# Binder variants against a C-type lectin domain-containing protein

The target is a C-type lectin domain-containing protein from Percomorphaceae.

Target sequence: MEQTSRRILLLLSLSATFAKYVYINEGKSWTNAQGYCREHYTDLAPVSHEYDFKRVQLVPGTTAKYLWIGLVRNSTDHEKWTWSGGGQVSTFFWNENQPGNGPEDGHGQIRDNKWHNAMGTDESTFLCYKAVVVRVRKTWEEALEHCREHHGDLASVASDTETLLMRKELGKDKTTARVWTGLRFLAGDWLWVDRQPLSYEAWGPGGRPECPQVSRKCGVLRVTGGNDGEWEAFDCAERLHFICY

Starting minibinder: MILEVDEEEFEFLKEAGEAVVNDLGNSPKVKEERKERLREILRKNGVEDVSDADAILILMMLYKLYNRSQ

Structure prediction before any mutation:
Amino acid sequence: MEQTSRRILLLLSLSATFAKYVYINEGKSWTNAQGYCREHYTDLAPVSHEYDFKRVQLVPGTTAKYLWIGLVRNSTDHEKWTWSGGGQVSTFFWNENQPGNGPEDGHGQIRDNKWHNAMGTDESTFLCYKAVVVRVRKTWEEALEHCREHHGDLASVASDTETLLMRKELGKDKTTARVWTGLRFLAGDWLWVDRQPLSYEAWGPGGRPECPQVSRKCGVLRVTGGNDGEWEAFDCAERLHFICY
Amino acid sequence: MILEVDEEEFEFLKEAGEAVVNDLGNSPKVKEERKERLREILRKNGVEDVSDADAILILMMLYKLYNRSQ
């Protein structure tokens, strides 16, 4: 029996699902960990979505370890917490019997998919959040391949805090007025190409486009023009700067 | 990656890619069967754990590669 086969070279890399986090296997106080992340990456990581705990589990070496994250108790209201990158914490993932009420236990860690609080002077390994602005104009598909080849993925935006962190990186130098993200309309629905659930939304006026025009099936983050941080459906063939993890 | 496909699989990839790019075959059953068959082809080639988004993107890219060679 003759078997006939064809060989196809596909240049698309698959998503690197933990790419937005960088694990640092060095013991540091919370403040020194924050300084390290702000110097080498973007900030101590906001880990605040159930899917993001799954991403952390895929990073080798994190299992059964306490890791500093960007979680900090509010200095004037001890019942409130904030992220190092900005924003008040509104959704909580505390482990059973957490957080503790000790007067010096004002900083947050992650272990085994749950939050814990600890004294910030304790040394621990930690997670940085990484966002990289690529200041070379590319179409959406070219940007996706660039991110997957050289970084991890075309970035998702999963919270107000992540929006603030991306705006911090965007503000370091000039960009196009809009930048590509991993937001794409496929098979009748908007989705993140990095598998992030689309539960957080920041669409501009008019809301989520239910039937985007044929050419406008790719999502941007607005950078200038007074609507910074809002999402818009945009022509996938336009050449824009973009954000990778 | 390099995919090795037989003639039936190749014809499937061409038809599925065209359908995805042209927004054809809208029933949930047809869409799901298309993605599952692509996943079977990918598993044969050692590629596993493919998201729905990547399945659709792969079909679109394969269609573009085929048409570029025309």

All structures and outcomes here are model predictions, untested by experiment.

## D54Y/M61F

Both edits fall in the binder's third helix, where Asp54 lies against target Leu14 and forms a salt bridge with Arg148, and Met61 rests on target Leu12. The variant scores below the starting design, which remains the incumbent. It has no reliable bound pose. Losing the charge pair or crowding the interface with aromatic rings could each be responsible.

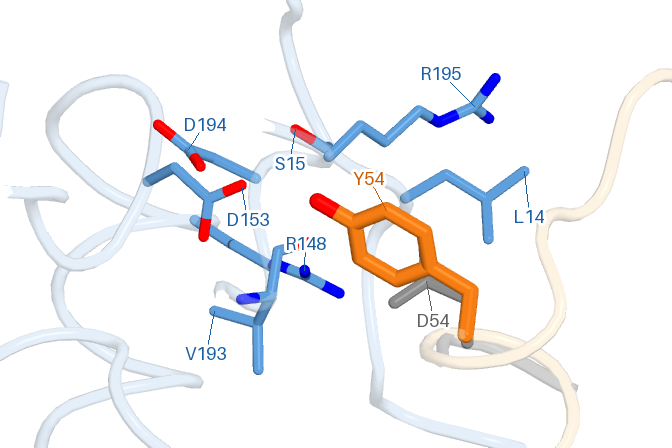
D54Y laid onto the earlier pose near target Leu14, Arg148 and Arg195, with the old side chain gray, the new one orange and target residues blue. The close-ups each come from a single predicted structure, whose polar contacts are dashed; the text counts only contacts that most of the models share.

## L57N

Binder Leu57, in the third helix, sits against target Trp140 and Leu186. With asparagine there, predicted affinity is far lower, and the binder cannot be placed with confidence. Asparagine is close to leucine in size but polar, so the likely cost is an amide facing a hydrophobic patch that offers it few hydrogen bonds.

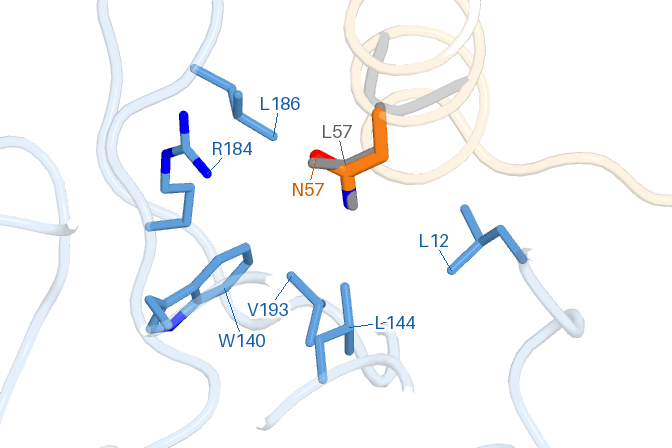
L57N overlaid on the earlier pose, with target Trp140, Leu186 and Val193.

## F10L/L65E

Phe10, in the binder's first helix, contacts target Arg6 and Ile8, while Leu65 in the third helix only grazes target Leu9 and Leu10. This pair makes a poorer predicted binder. Its pose is uncertain. Leucine may lack the reach of phenylalanine, or glutamate may be unwelcome beside the target's leucines.

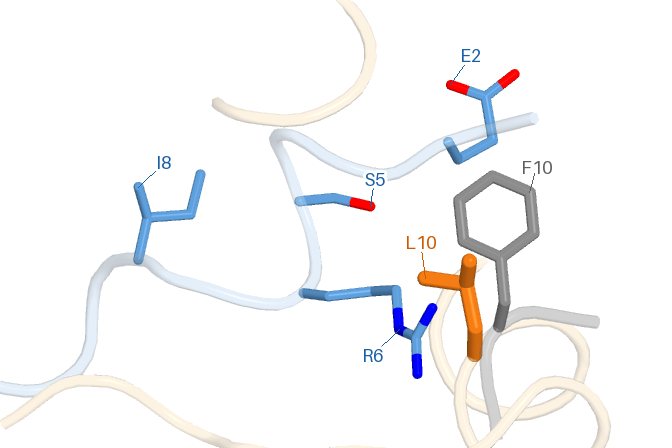
F10L beside target Arg6 and Ile8.

## I56V/L57R

These neighbors in the binder's third helix both touch target Leu186, and Leu57 also meets target Trp140. The variant scores far below the incumbent, and no dependable pose emerges. Valine trims a hydrophobic contact, while arginine brings charge to a nonpolar patch. L57N makes position 57 the stronger suspect, although I56V may contribute.

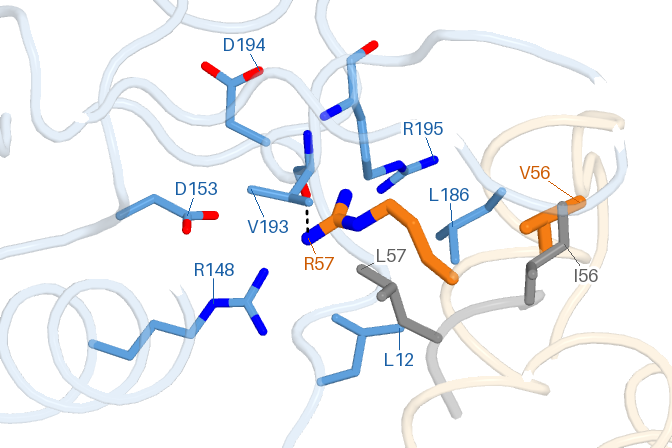
I56V and L57R with target Arg148, Leu186 and Val193.

## V5H/D54V

Val5, in the binder's strand, pairs backbone to backbone with target Arg6, and binder Asp54 contacts target Leu14 and Arg148. Predicted affinity is much lower with the two replaced. The new contacts cannot be assigned reliably. Histidine favors a strand less than valine does, and valine at 54 cannot form a salt bridge, so either edit could be costly.

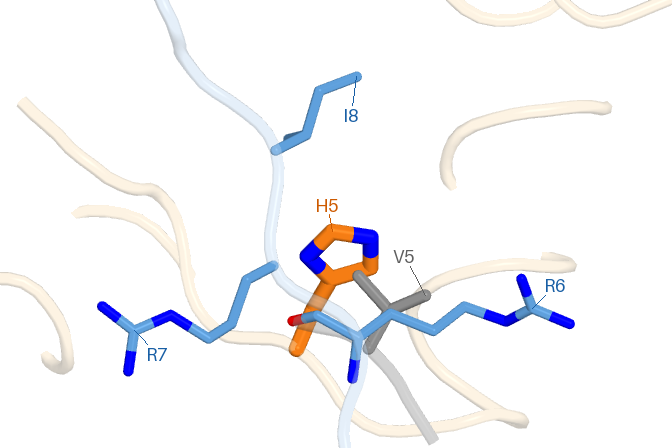
V5H alongside target Arg6, Arg7 and Ile8.

## A53Y/D54H

In the binder's third helix, Ala53 rests on target Leu191, next to the salt bridge from Asp54 to target Arg148. The variant is far inferior by the score and lacks a trustworthy pose. Tyrosine may be too large for the space alanine occupies, and histidine gives up the negative charge in an arginine-rich area.

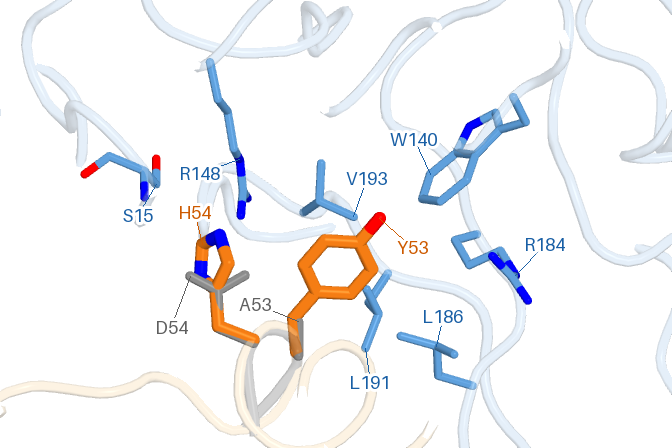
A53Y and D54H laid onto the earlier pose, near target Arg148 and Leu191.

## D49P/L57R

Binder Asp49, in a loop, holds target Arg195 through a backbone hydrogen bond and a salt bridge. Binder Leu57 covers target Trp140 and Leu186. The result is a much poorer predicted binder, with no settled placement. Proline removes a charge and restricts the loop, but the loss of hydrophobic Leu57 may be explanation enough.

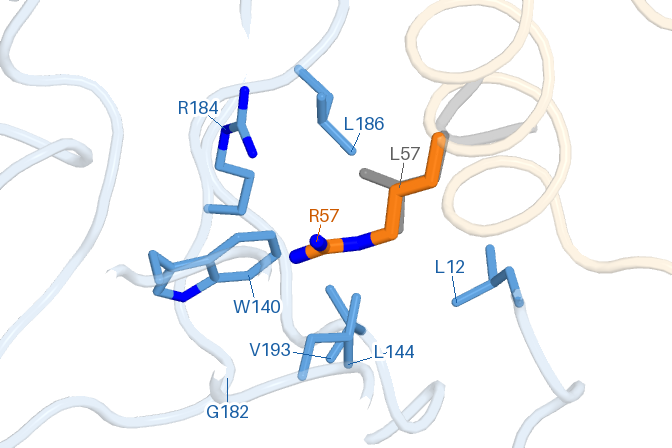
L57R superimposed on the earlier pose, among target Trp140, Arg184 and Leu186.

## V5D/E7Y

Binder Val5 pairs with the backbone of target Arg6, while Glu7, in the first helix, makes only slight contact with target Thr4. This variant falls far below the incumbent by the score. Its binding geometry is unresolved. Aspartate, like histidine, is a weaker strand former than valine, which suggests disturbed strand pairing, though neither replacement is tested alone.

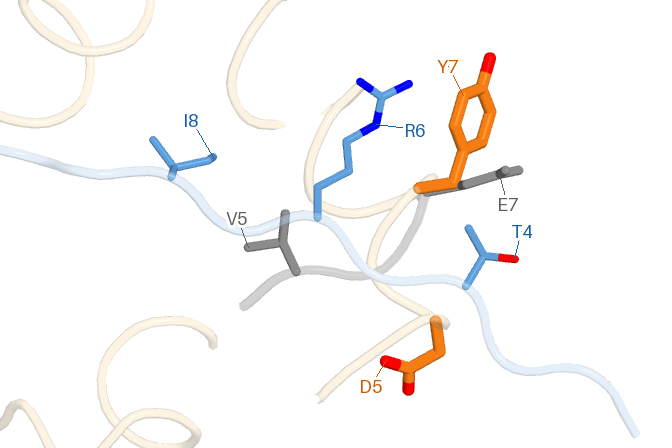
V5D and E7Y laid onto the earlier pose, beside target Thr4, Arg6 and Ile8.

## F10D/D54N

Binder Phe10 lies against target Arg6 and Ile8, and binder Asp54 against target Leu14 and Arg148. Predicted affinity is far lower, so the starting design is still the incumbent. No pose is firm enough to interpret. A short, charged aspartate probably covers target Ile8 poorly, while asparagine at 54 keeps the shape but loses the charge.

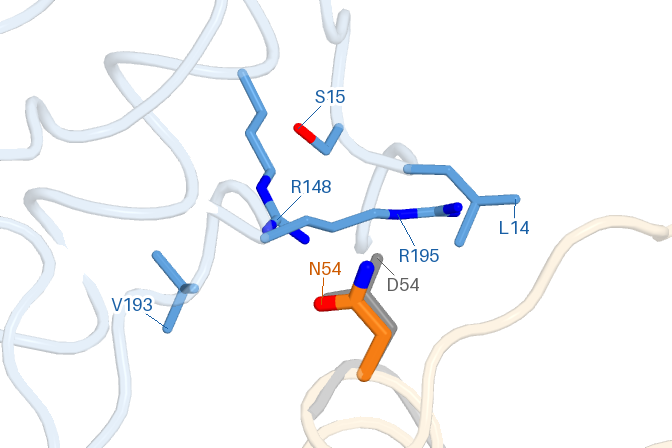
D54N overlaid on the earlier pose, with target Leu14, Arg148 and Arg195.

## K31I/K64L

Lys31, in the binder's second helix, donates a hydrogen bond to the backbone of target Ala187. Lys64, in the third, forms a salt bridge with target Glu141. The variant scores far above the incumbent and replaces it.

Ile31 now packs against target Ala187 and Leu64 against target Glu141, and the pose shifts. Binder Leu3 gains contact with target Leu10, binder Val20 meets target Leu186, and the backbone of binder Val21 bonds to target Arg184. Binder Asp49 and Ser51 let go of target Arg195. Nonpolar side chains may seat better here than flexible lysines, which are costly to remove from water, but neither edit can be credited separately.

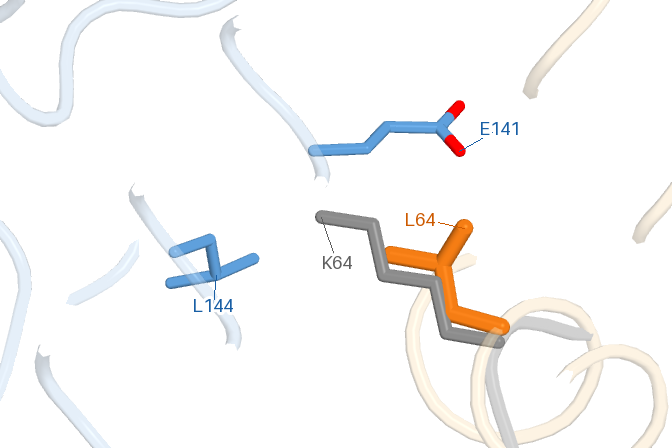
K64L near target Glu141 and Leu144, with the old binder laid onto the new pose.

## L3K/M60Q

In the new incumbent, strand residue Leu3 pairs with the backbone of target Ile8 and touches Leu10. Binder Met60, in the third helix, lies on target Trp140 and Leu186. The edits give a far poorer predicted binder and are dropped. The model finds no convincing pose. Both put polar groups where nonpolar side chains met the target, which plausibly weakens one or both patches.

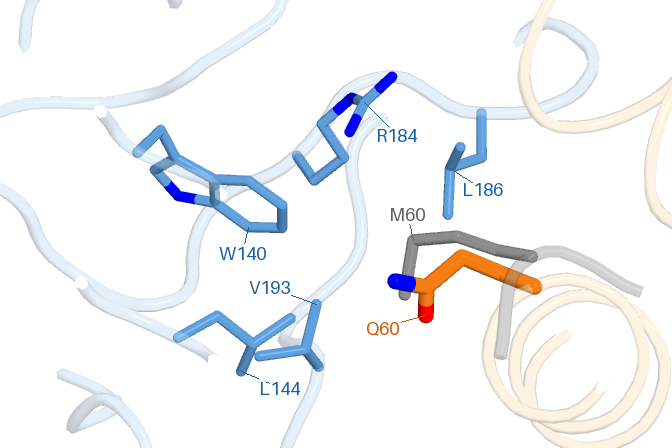
M60Q among target Trp140, Leu186 and Val193.

## D6A

Asp6, in the binder's strand, only brushes target Thr4 and Ser5. Predicted affinity is essentially unchanged, and the incumbent stays. Alanine makes the same marginal contacts, suggesting that this side chain matters little. Binder Glu4 also loses its packing and salt bridge with target Arg7, at no evident net cost.

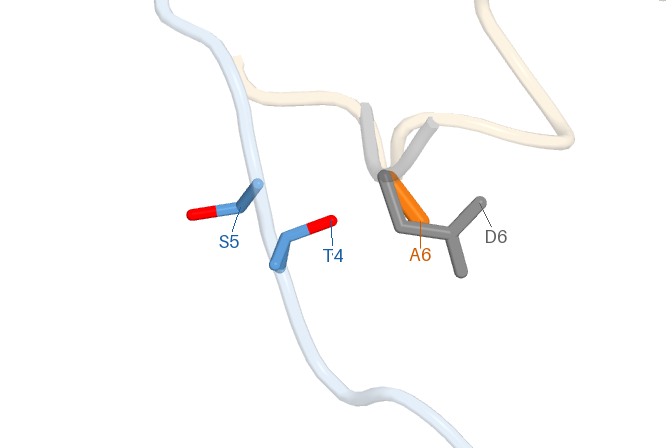
D6A next to target Thr4 and Ser5.

## M61D

In the shifted pose, Met61 of the binder's third helix leans on target Arg148. The variant is superior by the score and becomes the incumbent.

Asp61 forms a salt bridge with that arginine. Binder Met60 trades target Trp140 for Val193, and binder Leu3 loses its packing against target Leu10. Charge complementarity is the likely gain, since a carboxylate can pair with the guanidinium group as methionine cannot.

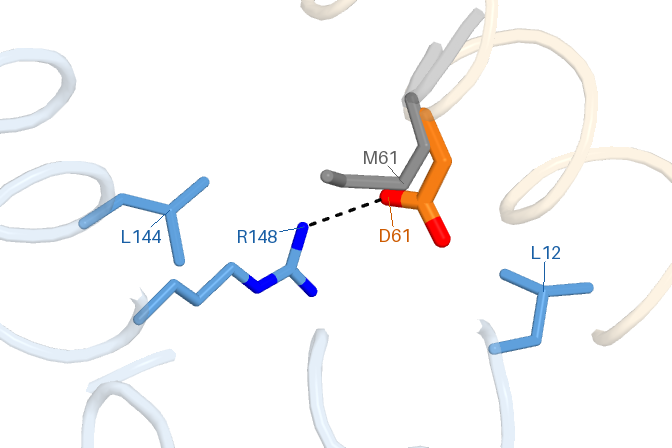
M61D with target Leu12, Leu144 and Arg148.

## V21Q/I58V

Val21, in the binder's first helix, bonds through its backbone to target Arg184, and Ile58 in the third helix contacts target Leu12. Predicted affinity is lower, and neither edit is kept. Gln21 only skims target Glu141 and Arg184, while Val58 has no persistent target contact. The lost hydrogen bond, the shorter hydrophobic side chain or both could account for the decline.

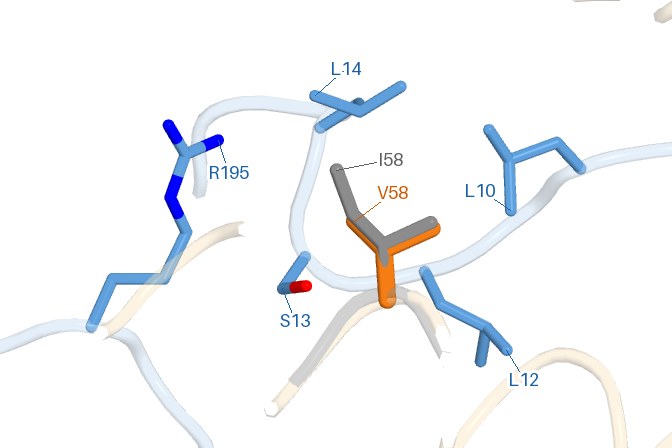
I58V near target Leu10, Leu12 and Leu14.

## I2F/N67K

Ile2, in the binder's strand, rests on target Arg7, whereas Asn67 in the third helix has no stable partner on the target. This is a better predicted binder, and both edits are carried forward.

Phe2 lies against target Leu9, and Lys67 forms a salt bridge with target Glu141. Binder Glu7 loses its packing against target Arg6. The ring may cover more nonpolar surface, and the lysine gives Glu141 a charged partner again after K64L. Their separate contributions are unknown.

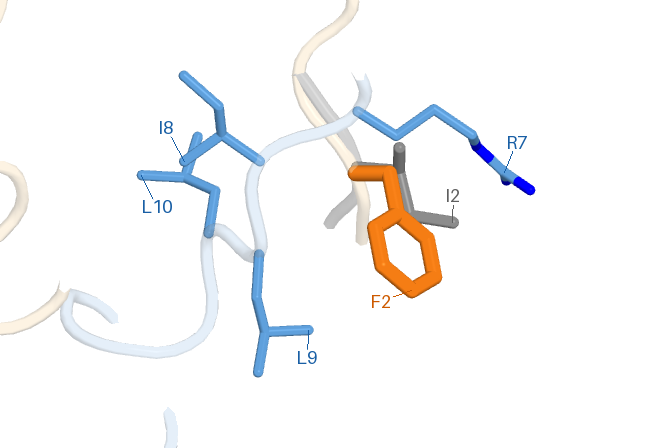
I2F alongside target Arg7, Ile8 and Leu9.

## F10R/L64V

Binder Phe10 now contacts target Ile8, and binder Leu64 contacts target Glu141. The variant scores about level with the incumbent, which is retained.

Arg10 still lies on target Ile8, presumably through its long aliphatic stem, so reach may matter more here than an aromatic ring. Val64 makes only glancing contact with target Leu144 and Glu145. Binder Leu65 gains packing against target Leu11 while binder Asp54 loses packing against target Arg195, and these changes may offset each other.

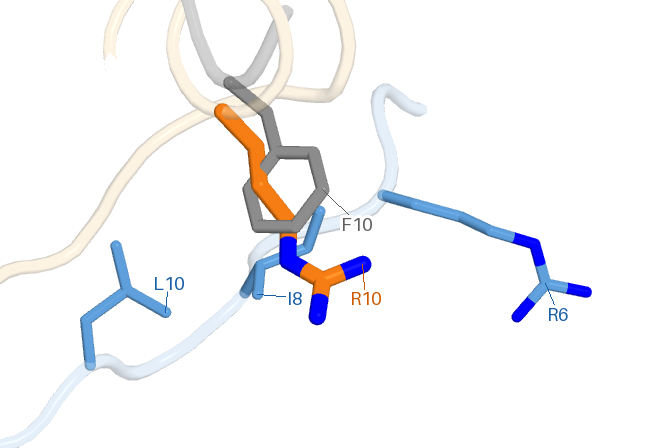
F10R with target Arg6, Ile8 and Leu10.

## I2F/K31I/M61D/K64L/N67K

The best design overall carries these five edits. It scores far above the start, and its interface is predicted with confidence.

Final sequence: MFLEVDEEEFEFLKEAGEAVVNDLGNSPKVIEERKERLREILRKNGVEDVSDADAILILMDLYLLYKRSQ

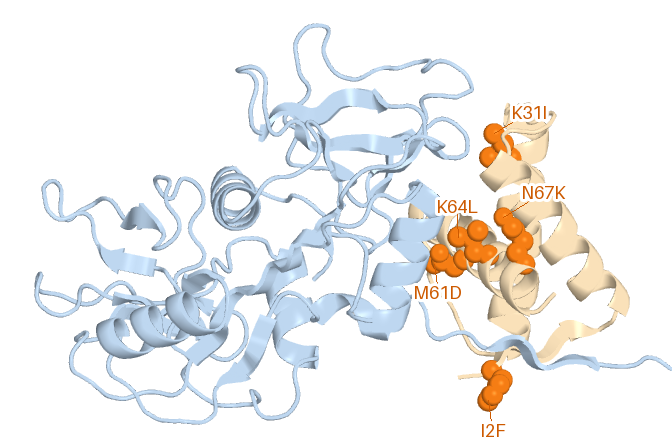
The whole final complex, with the target pale blue, the binder pale orange and side chains that differ from the start as orange spheres.

## What the predictions favor

The predictions favor a binder strand whose residues 1, 3 and 5 pair with the backbone of target Leu10, Ile8 and Arg6. Hydrophobic strand formers suit it, as with binder Phe2, Leu3 and Val5. Nearby, binder position 10 appears to need a side chain long enough to cover target Ile8, while position 6 tolerates alanine.

The hydrophobic center is target Leu186, Ala187, Leu191 and Val193, covered by binder Val20, Ile31, Ile56, Leu57 and Met60. The evidence for a nonpolar side chain is clearest at 57, where a polar edit alone sharply lowers predicted affinity. Ile31 and Leu64 are favored as a pair over lysines.

Around that center, the favored design matches charges. Binder Asp61 pairs with target Arg148, the only gain traced to a single edit. Binder Asp54 and Asp23 meet target Arg195 and Lys217, binder Glu4 and Glu7 meet target Arg7 and Arg6, and binder Lys67 and Arg68 meet target Glu141 and Glu145.

Above all, the predictions argue against polar or charged residues at binder position 57. On the weaker evidence of paired edits, they also disfavor polar residues at 3, 5 and 60, removing the acid at 54, and replacing Val21 while shortening Ile58.